# Fitting a minibinder to an ABC transporter domain

This site on an ABC transporter domain-containing protein from Methanobacterium poses a problem of mixed chemistry. Exposed aromatic and aliphatic side chains lie among amides, hydroxyls and charges, and a binder that covers them must compensate for the water it strips from the polar groups.

Target sequence: MTNDILKFKEVWKTYGADKTKITALKGINLELKKNSLNLILGPSGSGKTTILNLASLLNTPTNGEILINGQNTSKLSKSERSKIRQNKIGIVYQRANLFPYLNLLENTMLPMISKDMNNASKVLNNVGIVEISKFPDEISIEKQQRVALARSMINDPHLIIADEPTGELDKKSTEAVMDLIMQIKSKNTILMLSNNLNLTEYCDELFLIKDGYLQKSKN

Starting binder, a helical design of 90 residues: MSPEEEKRLKRLIRRFLENPSVFAQYVLAELERLRQEGKISEEKADEIDDAVDAVLDEGRFNPDLKDEVFERMVRGEPLDAELLARFRER

Here is the predicted structure of the unmutated complex.
Amino acid sequence: MTNDILKFKEVWKTYGADKTKITALKGINLELKKNSLNLILGPSGSGKTTILNLASLLNTPTNGEILINGQNTSKLSKSERSKIRQNKIGIVYQRANLFPYLNLLENTMLPMISKDMNNASKVLNNVGIVEISKFPDEISIEKQQRVALARSMINDPHLIIADEPTGELDKKSTEAVMDLIMQIKSKNTILMLSNNLNLTEYCDELFLIKDGYLQKSKN
Amino acid sequence: MSPEEEKRLKRLIRRFLENPSVFAQYVLAELERLRQEGKISEEKADEIDDAVDAVLDEGRFNPDLKDEVFERMVRGEPLDAELLARFRER
Repeated sequence: MTNDILKFKEVWKTYGADKTKITALKGINLELKKNSLNLILGPSGSGKTTILNLASLLNTPTNGEILINGQNTSKLSKSERSKIRQNKIGIVYQRANLFPYLNLLENTMLPMISKDMNNASKVLNNVGIVEISKFPDEISIEKQQRVALARSMINDPHLIIADEPTGELDKKSTEAVMDLIMQIKSKNTILMLSNNLNLTEYCDELFLIKDGYLQKSKN
Repeated sequence: MSPEEEKRLKRLIRRFLENPSVFAQYVLAELERLRQEGKISEEKADEIDDAVDAVLDEGRFNPDLKDEVFERMVRGEPLDAELLARFRER
């Protein structure tokens, strides 16, 4: 019986070829604590975005294995990978990246498997967004990030991956968004990637990444 | 594929080329929907999927190649080795 939401076994990732070759991850091991905030802390260029792409099945490792719910993902078809992303994985980026020609409700519904406007409105209300017919340019960056968080949760995922989710926010807005994330972790496992040392006060598990090497921190 | 479905896929591919890591998932989700509904051939869907992988694997994307990559992805044509080598020359 496996409880592994996500596990990396000796994962390597190399980009490019020949003279432009860059090895972004160098035999890393990762296992997430369930229903917890798992923070990977490291500088820009350390491999954080690469971990996000691999953990979300947007890309495949050069070597090593990635398991989701105990299943080795190397044997999954493109269709099976897409279904896992849709059903089990939510993603929040540093910038909300809302589609400017869609209102907030429509943005939240984009990844939705079965369109349900009432459920999307409820999820938006749960992150403090009431005026769901507004467009992204009519609300603050902090509120746009709340919409992105709602979008990431819309399919009731097991794993939420957050890449610098507060990176464009001031201190007050950071605390507000992190309070929402802390509420979400009771139902979700969260993998957060950041260079912000102040986020360590929120995490349940801490990992350090530098130059493509990952190690678990003792606190 | 209807003209509206084709237009939607083109918009997603265009956004993907602007920010590959962020928008890859939306292209792939639309491909899966079109595949399930029988609106796109397996071969074309696989070629677009392979193109997504190739663009993500480059780590950097030469912006001068966006229009050529876009047209190949829309037509479901492979990103051949010569084109991929040009990504790497920057």

Every structure and outcome here comes from computation, with nothing measured in the laboratory. Each round alters the best design so far, and substitutions carry forward only where stated.

## Round 1: L12A and S21H

Binder Leu12, in helix 1, rests against target Phe99, while Ser21, in helix 2, makes a backbone hydrogen bond to target Tyr93. The predicted effect of L12A and S21H on binding is unfavorable.

His21 keeps that bond and reaches target Thr49, but binder positions 12 and 23 both lose Phe99. Uncovering the ring may be the cost, though neither substitution is tested alone.

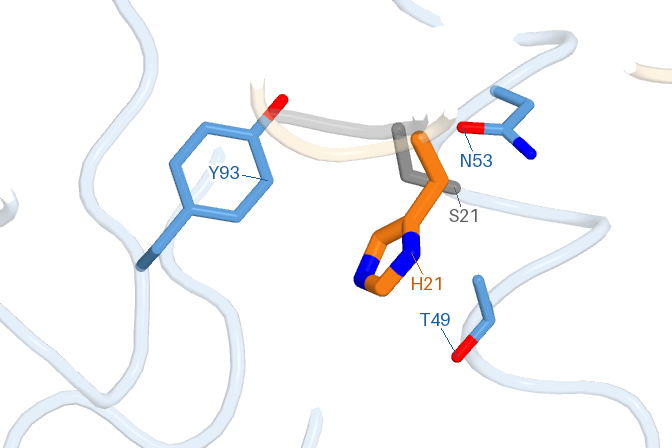
S21H near target Thr49, Asn53 and Tyr93, with the old side chain gray, the new one orange and target residues blue. Dashes in these pictures mark polar contacts in a single prediction; a bond that most other predictions lack is treated as absent in the text.

## Round 2: Y26E and L56F

Binder Tyr26, in helix 2, touches target Leu110 and hydrogen-bonds to Arg151; binder Leu56, in helix 3, meets target Leu58. Introducing Y26E and L56F sharply lowers predicted affinity.

No reliable bound arrangement emerges, so there are no new contacts to read. Trading a ring for a charge, or crowding a leucine contact, could be responsible.

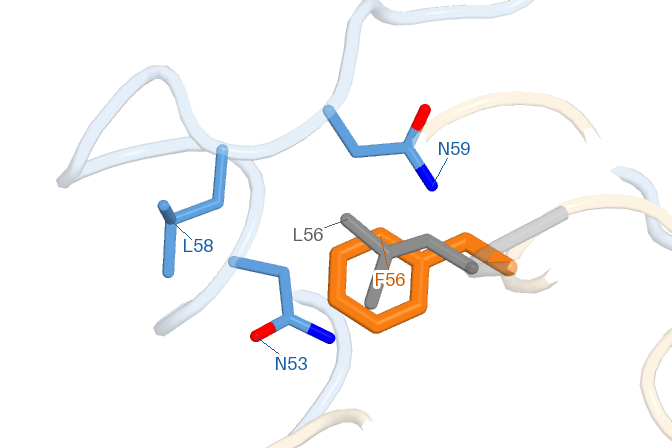
L56F near target Asn53, Leu58 and Asn59.

## Round 3: A29L and Q36E

In binder helix 2, Ala29 contacts target Gln86, and Gln36 grazes target Ser79 and Lys83. The A29L/Q36E variant, set against the best design so far, is predicted to be a stronger binder, and both substitutions are kept.

Leu29 extends to target Pro111 while retaining Gln86, and Glu36 forms a salt bridge with target Lys83. Extra nonpolar burial and charge pairing may both contribute.

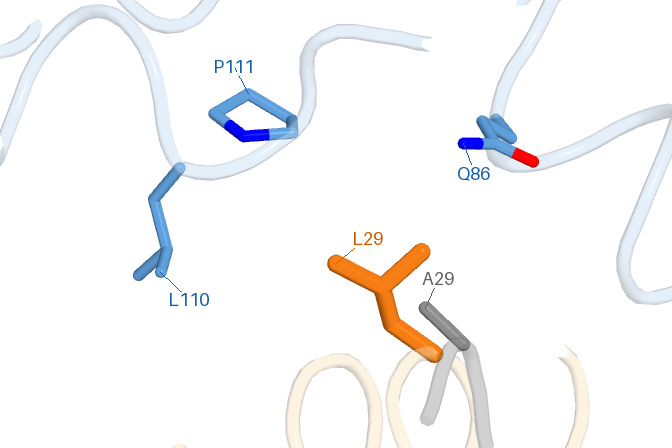
A29L near target Gln86, Leu110 and Pro111.

## Round 4: L12E and F16M

In binder helix 1, Leu12 lies against target Phe99, while Phe16 has no lasting target contact. With L12E and F16M, computed affinity improves over the best design so far, and both carry forward.

The binder shifts position. Glu12 has no steady partner in this model, but Met16 meets target Asn97, and binder Leu9 reaches target Pro100. The new seating apparently outweighs the lost hydrogen bond from binder Tyr26 to target Arg151.

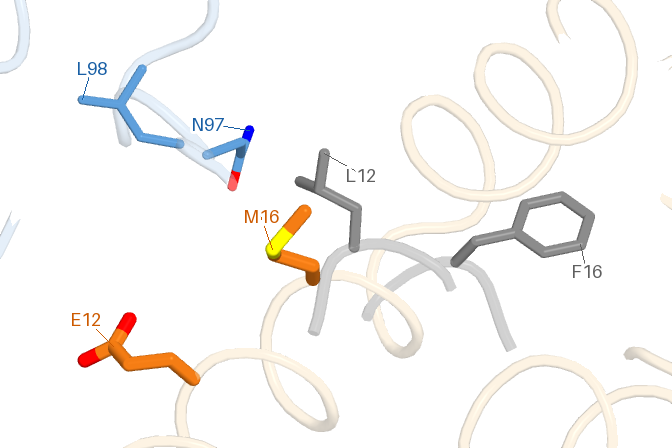
F16M and L12E near target Asn97 and Leu98, with the old binder laid onto the new pose.

## Round 5: A24L and D53V

Binder Ala24, in helix 2, brushes target Leu58, and Asp53, in helix 3, hydrogen-bonds to target Asn59 and Thr60. With A24L and D53V, binding is expected to stay level with the best design so far, so neither is kept.

Leu24 settles against Leu58, while Val53 touches Asn59 without the hydrogen bonds. A nonpolar gain may offset a polar loss.

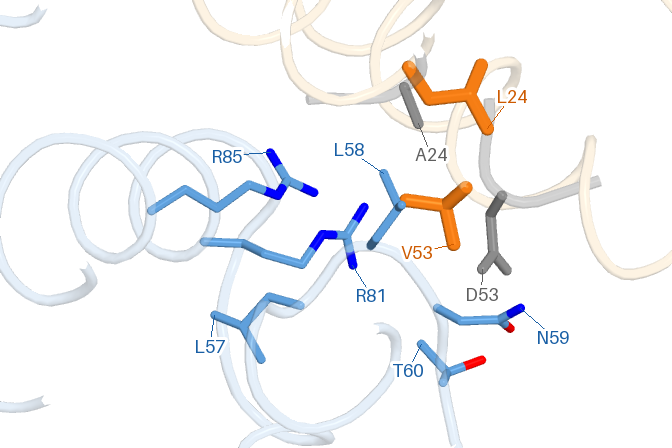
D53V and A24L near target Leu58, Asn59 and Thr60.

## Round 6: S21A and V22P

Binder Ser21 now hydrogen-bonds to target Asn53 and touches Tyr93; its helix 2 neighbor Val22 sits against target Tyr93 and Asn97. For S21A with V22P, the prediction is strongly unfavorable.

Both new residues keep their packing partners, but alanine lacks the bond to Asn53. Proline also removes a backbone NH and restricts the chain, which may compound the loss.

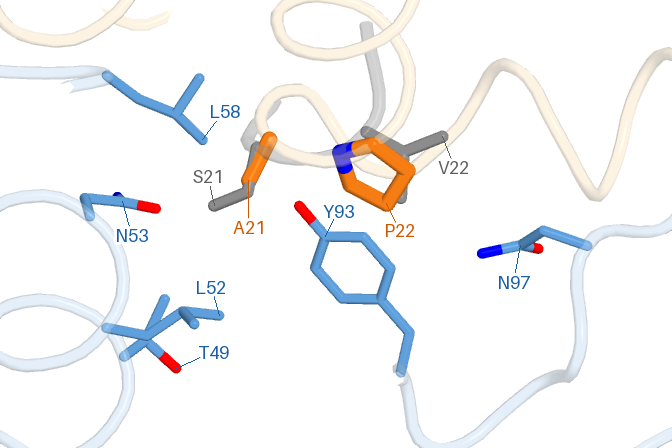
S21A and V22P near target Asn53, Tyr93 and Asn97.

## Round 7: R35I

Binder Arg35, in helix 2, hydrogen-bonds to target Ser82 and lies near the like charge of target Arg85. Introducing R35I lowers predicted affinity.

Ile35 makes no lasting contact, and binder Glu32 trades its salt bridge with target Lys83 for one with Arg85, losing packing against Ser82 and Gln86. A long polar side chain at 35 probably helps organize this patch despite the repulsion.

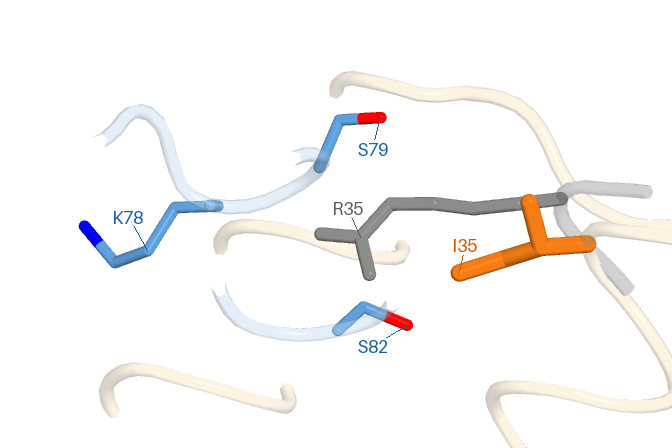
R35I near target Lys78, Ser79 and Ser82.

## Round 8: R35Y and R75Q

Binder Arg35, the partner of target Ser82, changes alongside Arg75, a helix 4 residue without steady target contact. The R35Y/R75Q variant is modelled as a weaker binder than the best design so far.

Neither new residue engages the target, and binder Glu32 again loses target Lys83. The resemblance to round 7 suggests that position 35 is responsible.

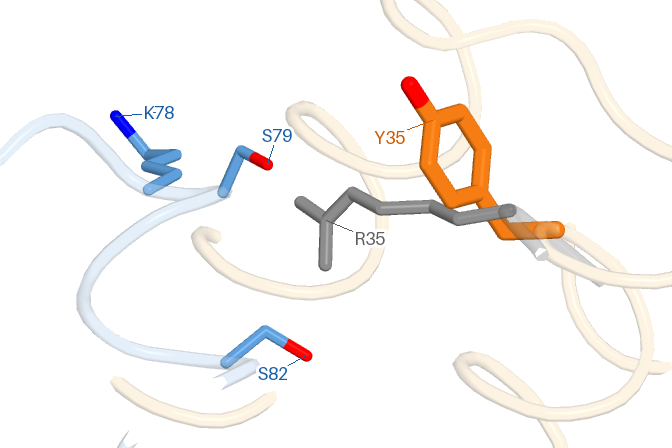
R35Y near target Lys78, Ser79 and Ser82.

## Round 9: I13L and R15E

In binder helix 1, Ile13 touches target Pro100, and Arg15 lies against the similarly charged target Arg95. With I13L and R15E, predicted affinity is retained, and the best design so far stands.

Leu13 preserves the proline contact, while Glu15 only skims Arg95. Reversing the charge yields no salt bridge, which may explain the lack of gain.

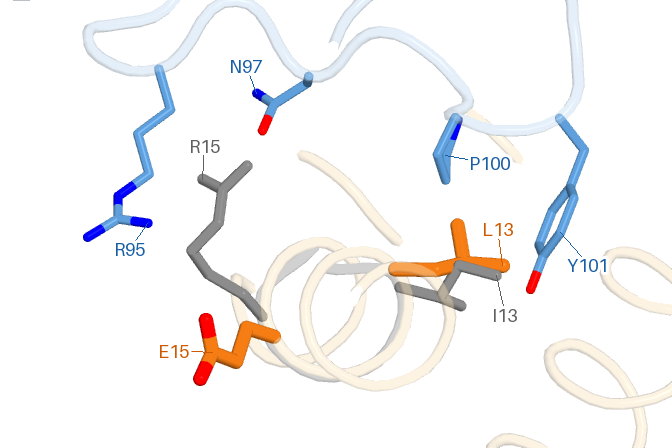
I13L and R15E near target Arg95, Pro100 and Tyr101.

## Round 10: D46Q and D53Y

In binder helix 3, Asp46 contacts target Lys78, and Asp53 hydrogen-bonds to target Asn59 and Thr60. With D46Q and D53Y, binding is expected to fall far below the best design so far.

Gln46 merely grazes target Ser79. Tyr53 covers target Leu58, Asn59 and Thr60 without hydrogen bonds, while binder Gln25 and Leu28 lose Leu58. Since the Val53 variant holds level, tyrosine's bulk or the loss of Asp46 may matter beyond the missing bonds.

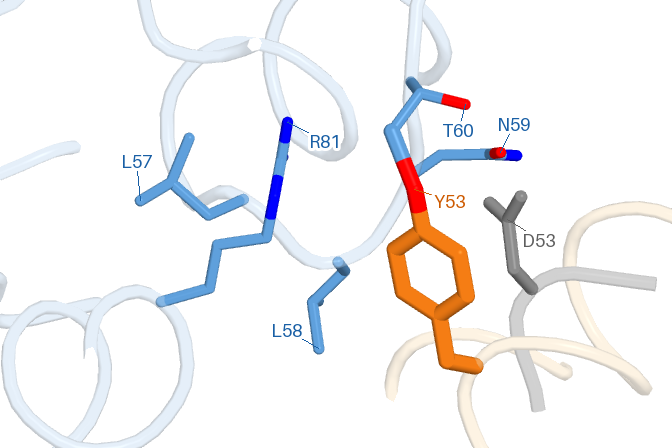
D53Y near target Leu58, Asn59 and Thr60.

## Round 11: V22Y and E32L

Binder Val22 contacts target Tyr93 and Asn97. Farther along helix 2, Glu32 hydrogen-bonds to target Ser82, touches Gln86 and pairs with Lys83. The computed effect of V22Y with E32L is unfavorable.

The binder moves, with Tyr22 keeping only Tyr93 and Leu32 meeting target Gln86 and Pro111. Leucine cannot replace glutamate's polar bonds, and the larger residue at 22 may disturb the seating.

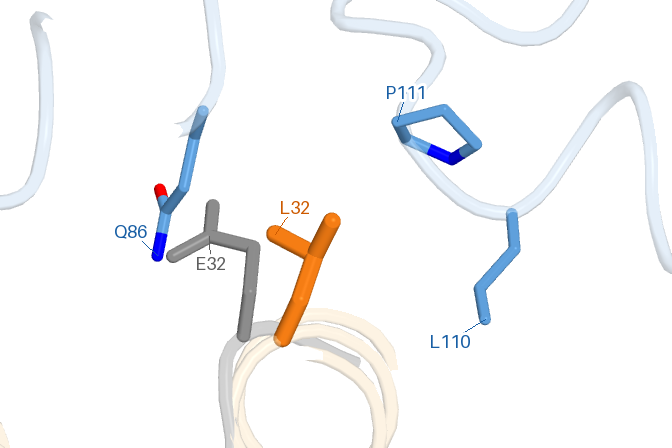
E32L near target Gln86, Leu110 and Pro111, with the old binder laid onto the new pose.

## Round 12: Q25F and V74L

Binder Gln25, in helix 2, touches target Leu58 and hydrogen-bonds to Tyr93; binder Val74, in helix 4, has no regular target partner. Introducing Q25F and V74L lowers modelled affinity.

Phe25 lies against target Ile91 and Tyr93, Leu74 stays unengaged, and binder Asp53 loses packing with target Thr60. The ring's contacts may not repay the lost hydrogen bond.

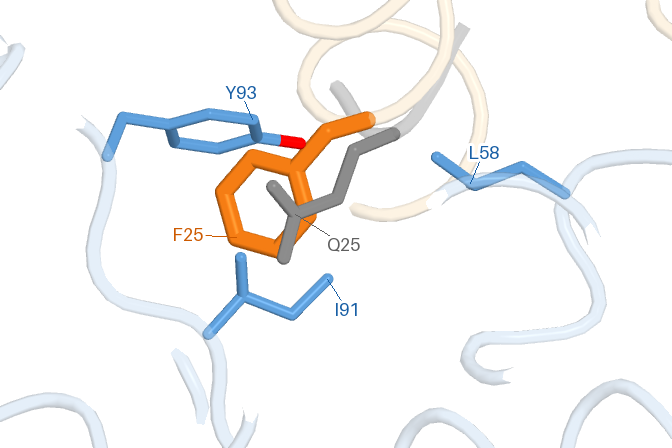
Q25F near target Leu58, Ile91 and Tyr93.

## Round 13: L9F

Binder Leu9, in helix 1, rests on target Pro100 and Tyr101. The L9F variant is predicted to bind more strongly than the best design so far, and it carries forward.

Phe9 has the same partners, so the gain probably reflects a better fit. A flat aromatic face is well suited to the rings of proline and tyrosine.

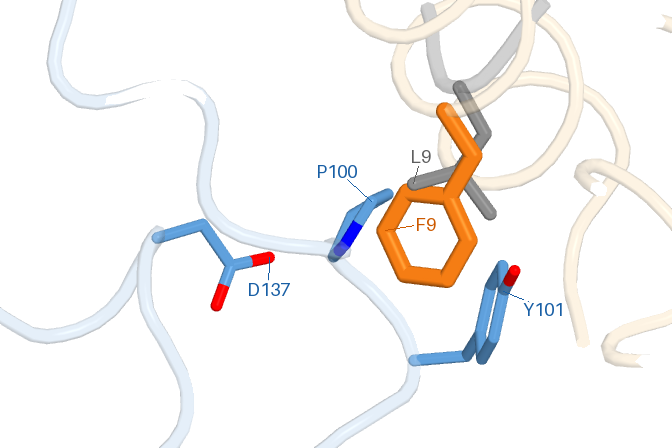
L9F near target Pro100, Tyr101 and Asp137.

## Round 14: V22R and A24R

Binder Val22 sits against target Tyr93 and Asn97, while binder Ala24 lightly touches target Leu58. With V22R and A24R, predicted affinity is greatly diminished.

The binder can no longer be placed with confidence. Two long cations plausibly fit poorly against this partly nonpolar surface, which also has target Arg95 nearby.

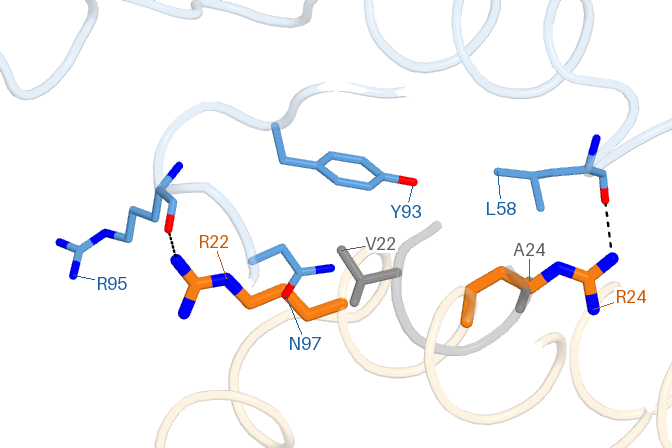
V22R and A24R near target Leu58, Tyr93, Arg95 and Asn97.

## Round 15: R8K and R15A

In binder helix 1, Arg8 forms a salt bridge with target Asp137, and Arg15 abuts target Arg95. With R8K and R15A, binding is expected to stay level, and neither is adopted.

Both new residues make only glancing contact with those partners. Losing an attraction may cancel relieving a repulsion, or both interactions may be minor.

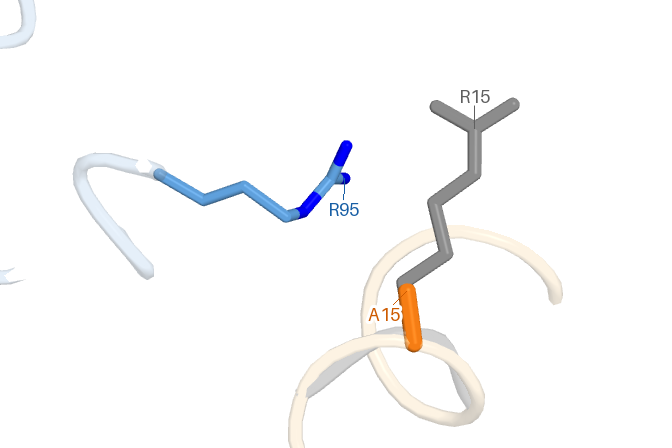
R15A near target Arg95.

## Round 16: V22P and Q25A

Binder Val22 touches target Tyr93 and Asn97; binder Gln25 contacts target Leu58, Ile91 and Tyr93, hydrogen-bonding to the tyrosine. V22P with Q25A is predicted to be highly unfavorable.

Pro22 scarcely reaches its partners, and Ala25 loses Ile91 and the hydrogen bond. The binder shifts, taking its Phe9 off target Pro100 and Tyr101. Both Pro22 variants fare badly, casting suspicion on proline without isolating it.

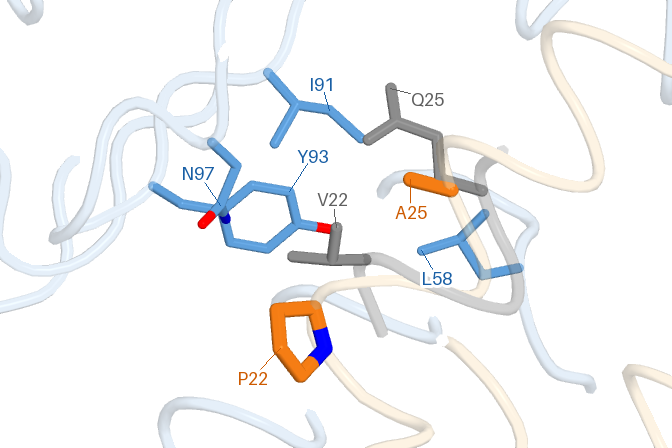
Q25A and V22P near target Leu58, Ile91, Tyr93 and Asn97.

## Round 17: K44L and R60H

Binder Lys44, in helix 3, and Arg60, in a loop, make no sustained target contact. Introducing K44L and R60H raises predicted affinity, and both are kept.

Neither new residue engages the target, so direct contacts do not explain the gain. Binder Arg35 moves to target Ser79, leaving both Ser82 and the repulsion of Arg85. Reduced positive charge may also suit this lysine- and arginine-rich site.

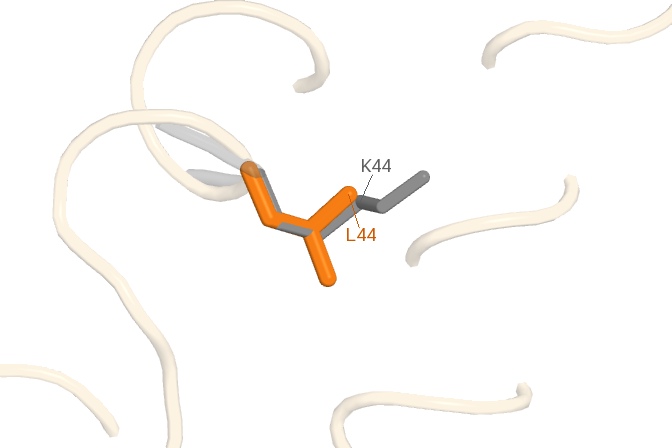
K44L, with no target residue close enough to be drawn.

## Round 18: E12S and M16K

Binder Glu12 now forms a salt bridge with target Arg95, and Met16 lies across target Asn97, Leu98 and Phe99. The E12S/M16K variant is predicted to be a far weaker binder than the best design so far.

Ser12 has no stable partner, Lys16 loses Leu98, and binder Arg8 loses target Asp137. Broken charge pairs and a cation placed against nonpolar surface are both plausible causes.

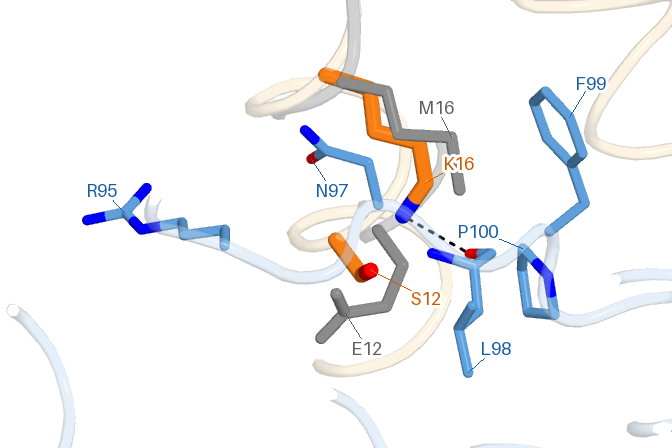
M16K and E12S near target Arg95, Asn97, Leu98 and Phe99.

## The best design

The best design overall comes from round 17 and carries L9F, L12E, F16M, A29L, Q36E, K44L and R60H. Its interface is confidently modelled, and it is predicted to bind far better than the start.

Final sequence: MSPEEEKRFKREIRRMLENPSVFAQYVLLELERLREEGKISEELADEIDDAVDAVLDEGHFNPDLKDEVFERMVRGEPLDAELLARFRER

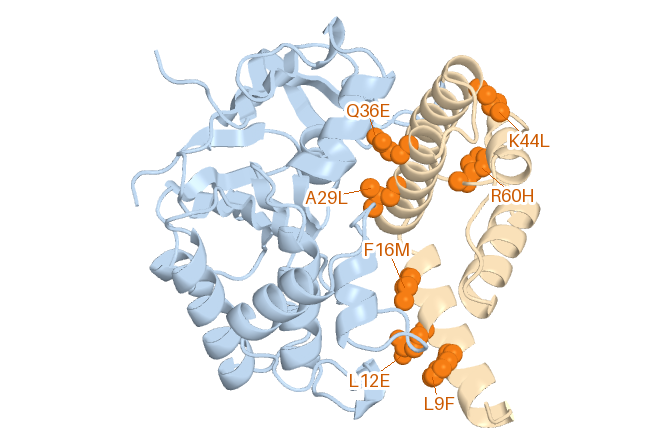
The whole final complex, with the target pale blue, the binder pale orange and side chains that differ from the start as orange spheres.

## What this target wants

On binder helix 1, the predictions favor nonpolar cover for the target loop from Asn97 to Tyr101: phenylalanine at 9, isoleucine or leucine at 13, and methionine at 16. Binder Glu12 complements target Arg95, while position 15 appears tolerant. Among the gains, only Phe9 is tested alone.

On helix 2, they favor compact Ser21 and Val22 and hydrogen-bonding Gln25 around target Tyr93, followed by binder Tyr26 and Leu29 for packing. Glutamates at 32 and 36 pair with target Lys83, and arginine is preferred to isoleucine or tyrosine at 35. On helix 3, the favored design keeps aspartates at 49, 50 and 57 facing target Arg85, Lys78 and Lys13, although these go untested, and binder Asp53 bonded to target Asn59 and Thr60.

The predictions disfavor variants with proline, arginine or tyrosine at binder position 22, lysine at 16, or glutamate at 26, and those that trade polar bonds for large hydrophobic groups at 25, 32 or 53. Each of these warnings rests on paired substitutions. Overall, the models favor adding nonpolar contact where the target offers it while preserving the charge pairs and hydrogen bonds beside it.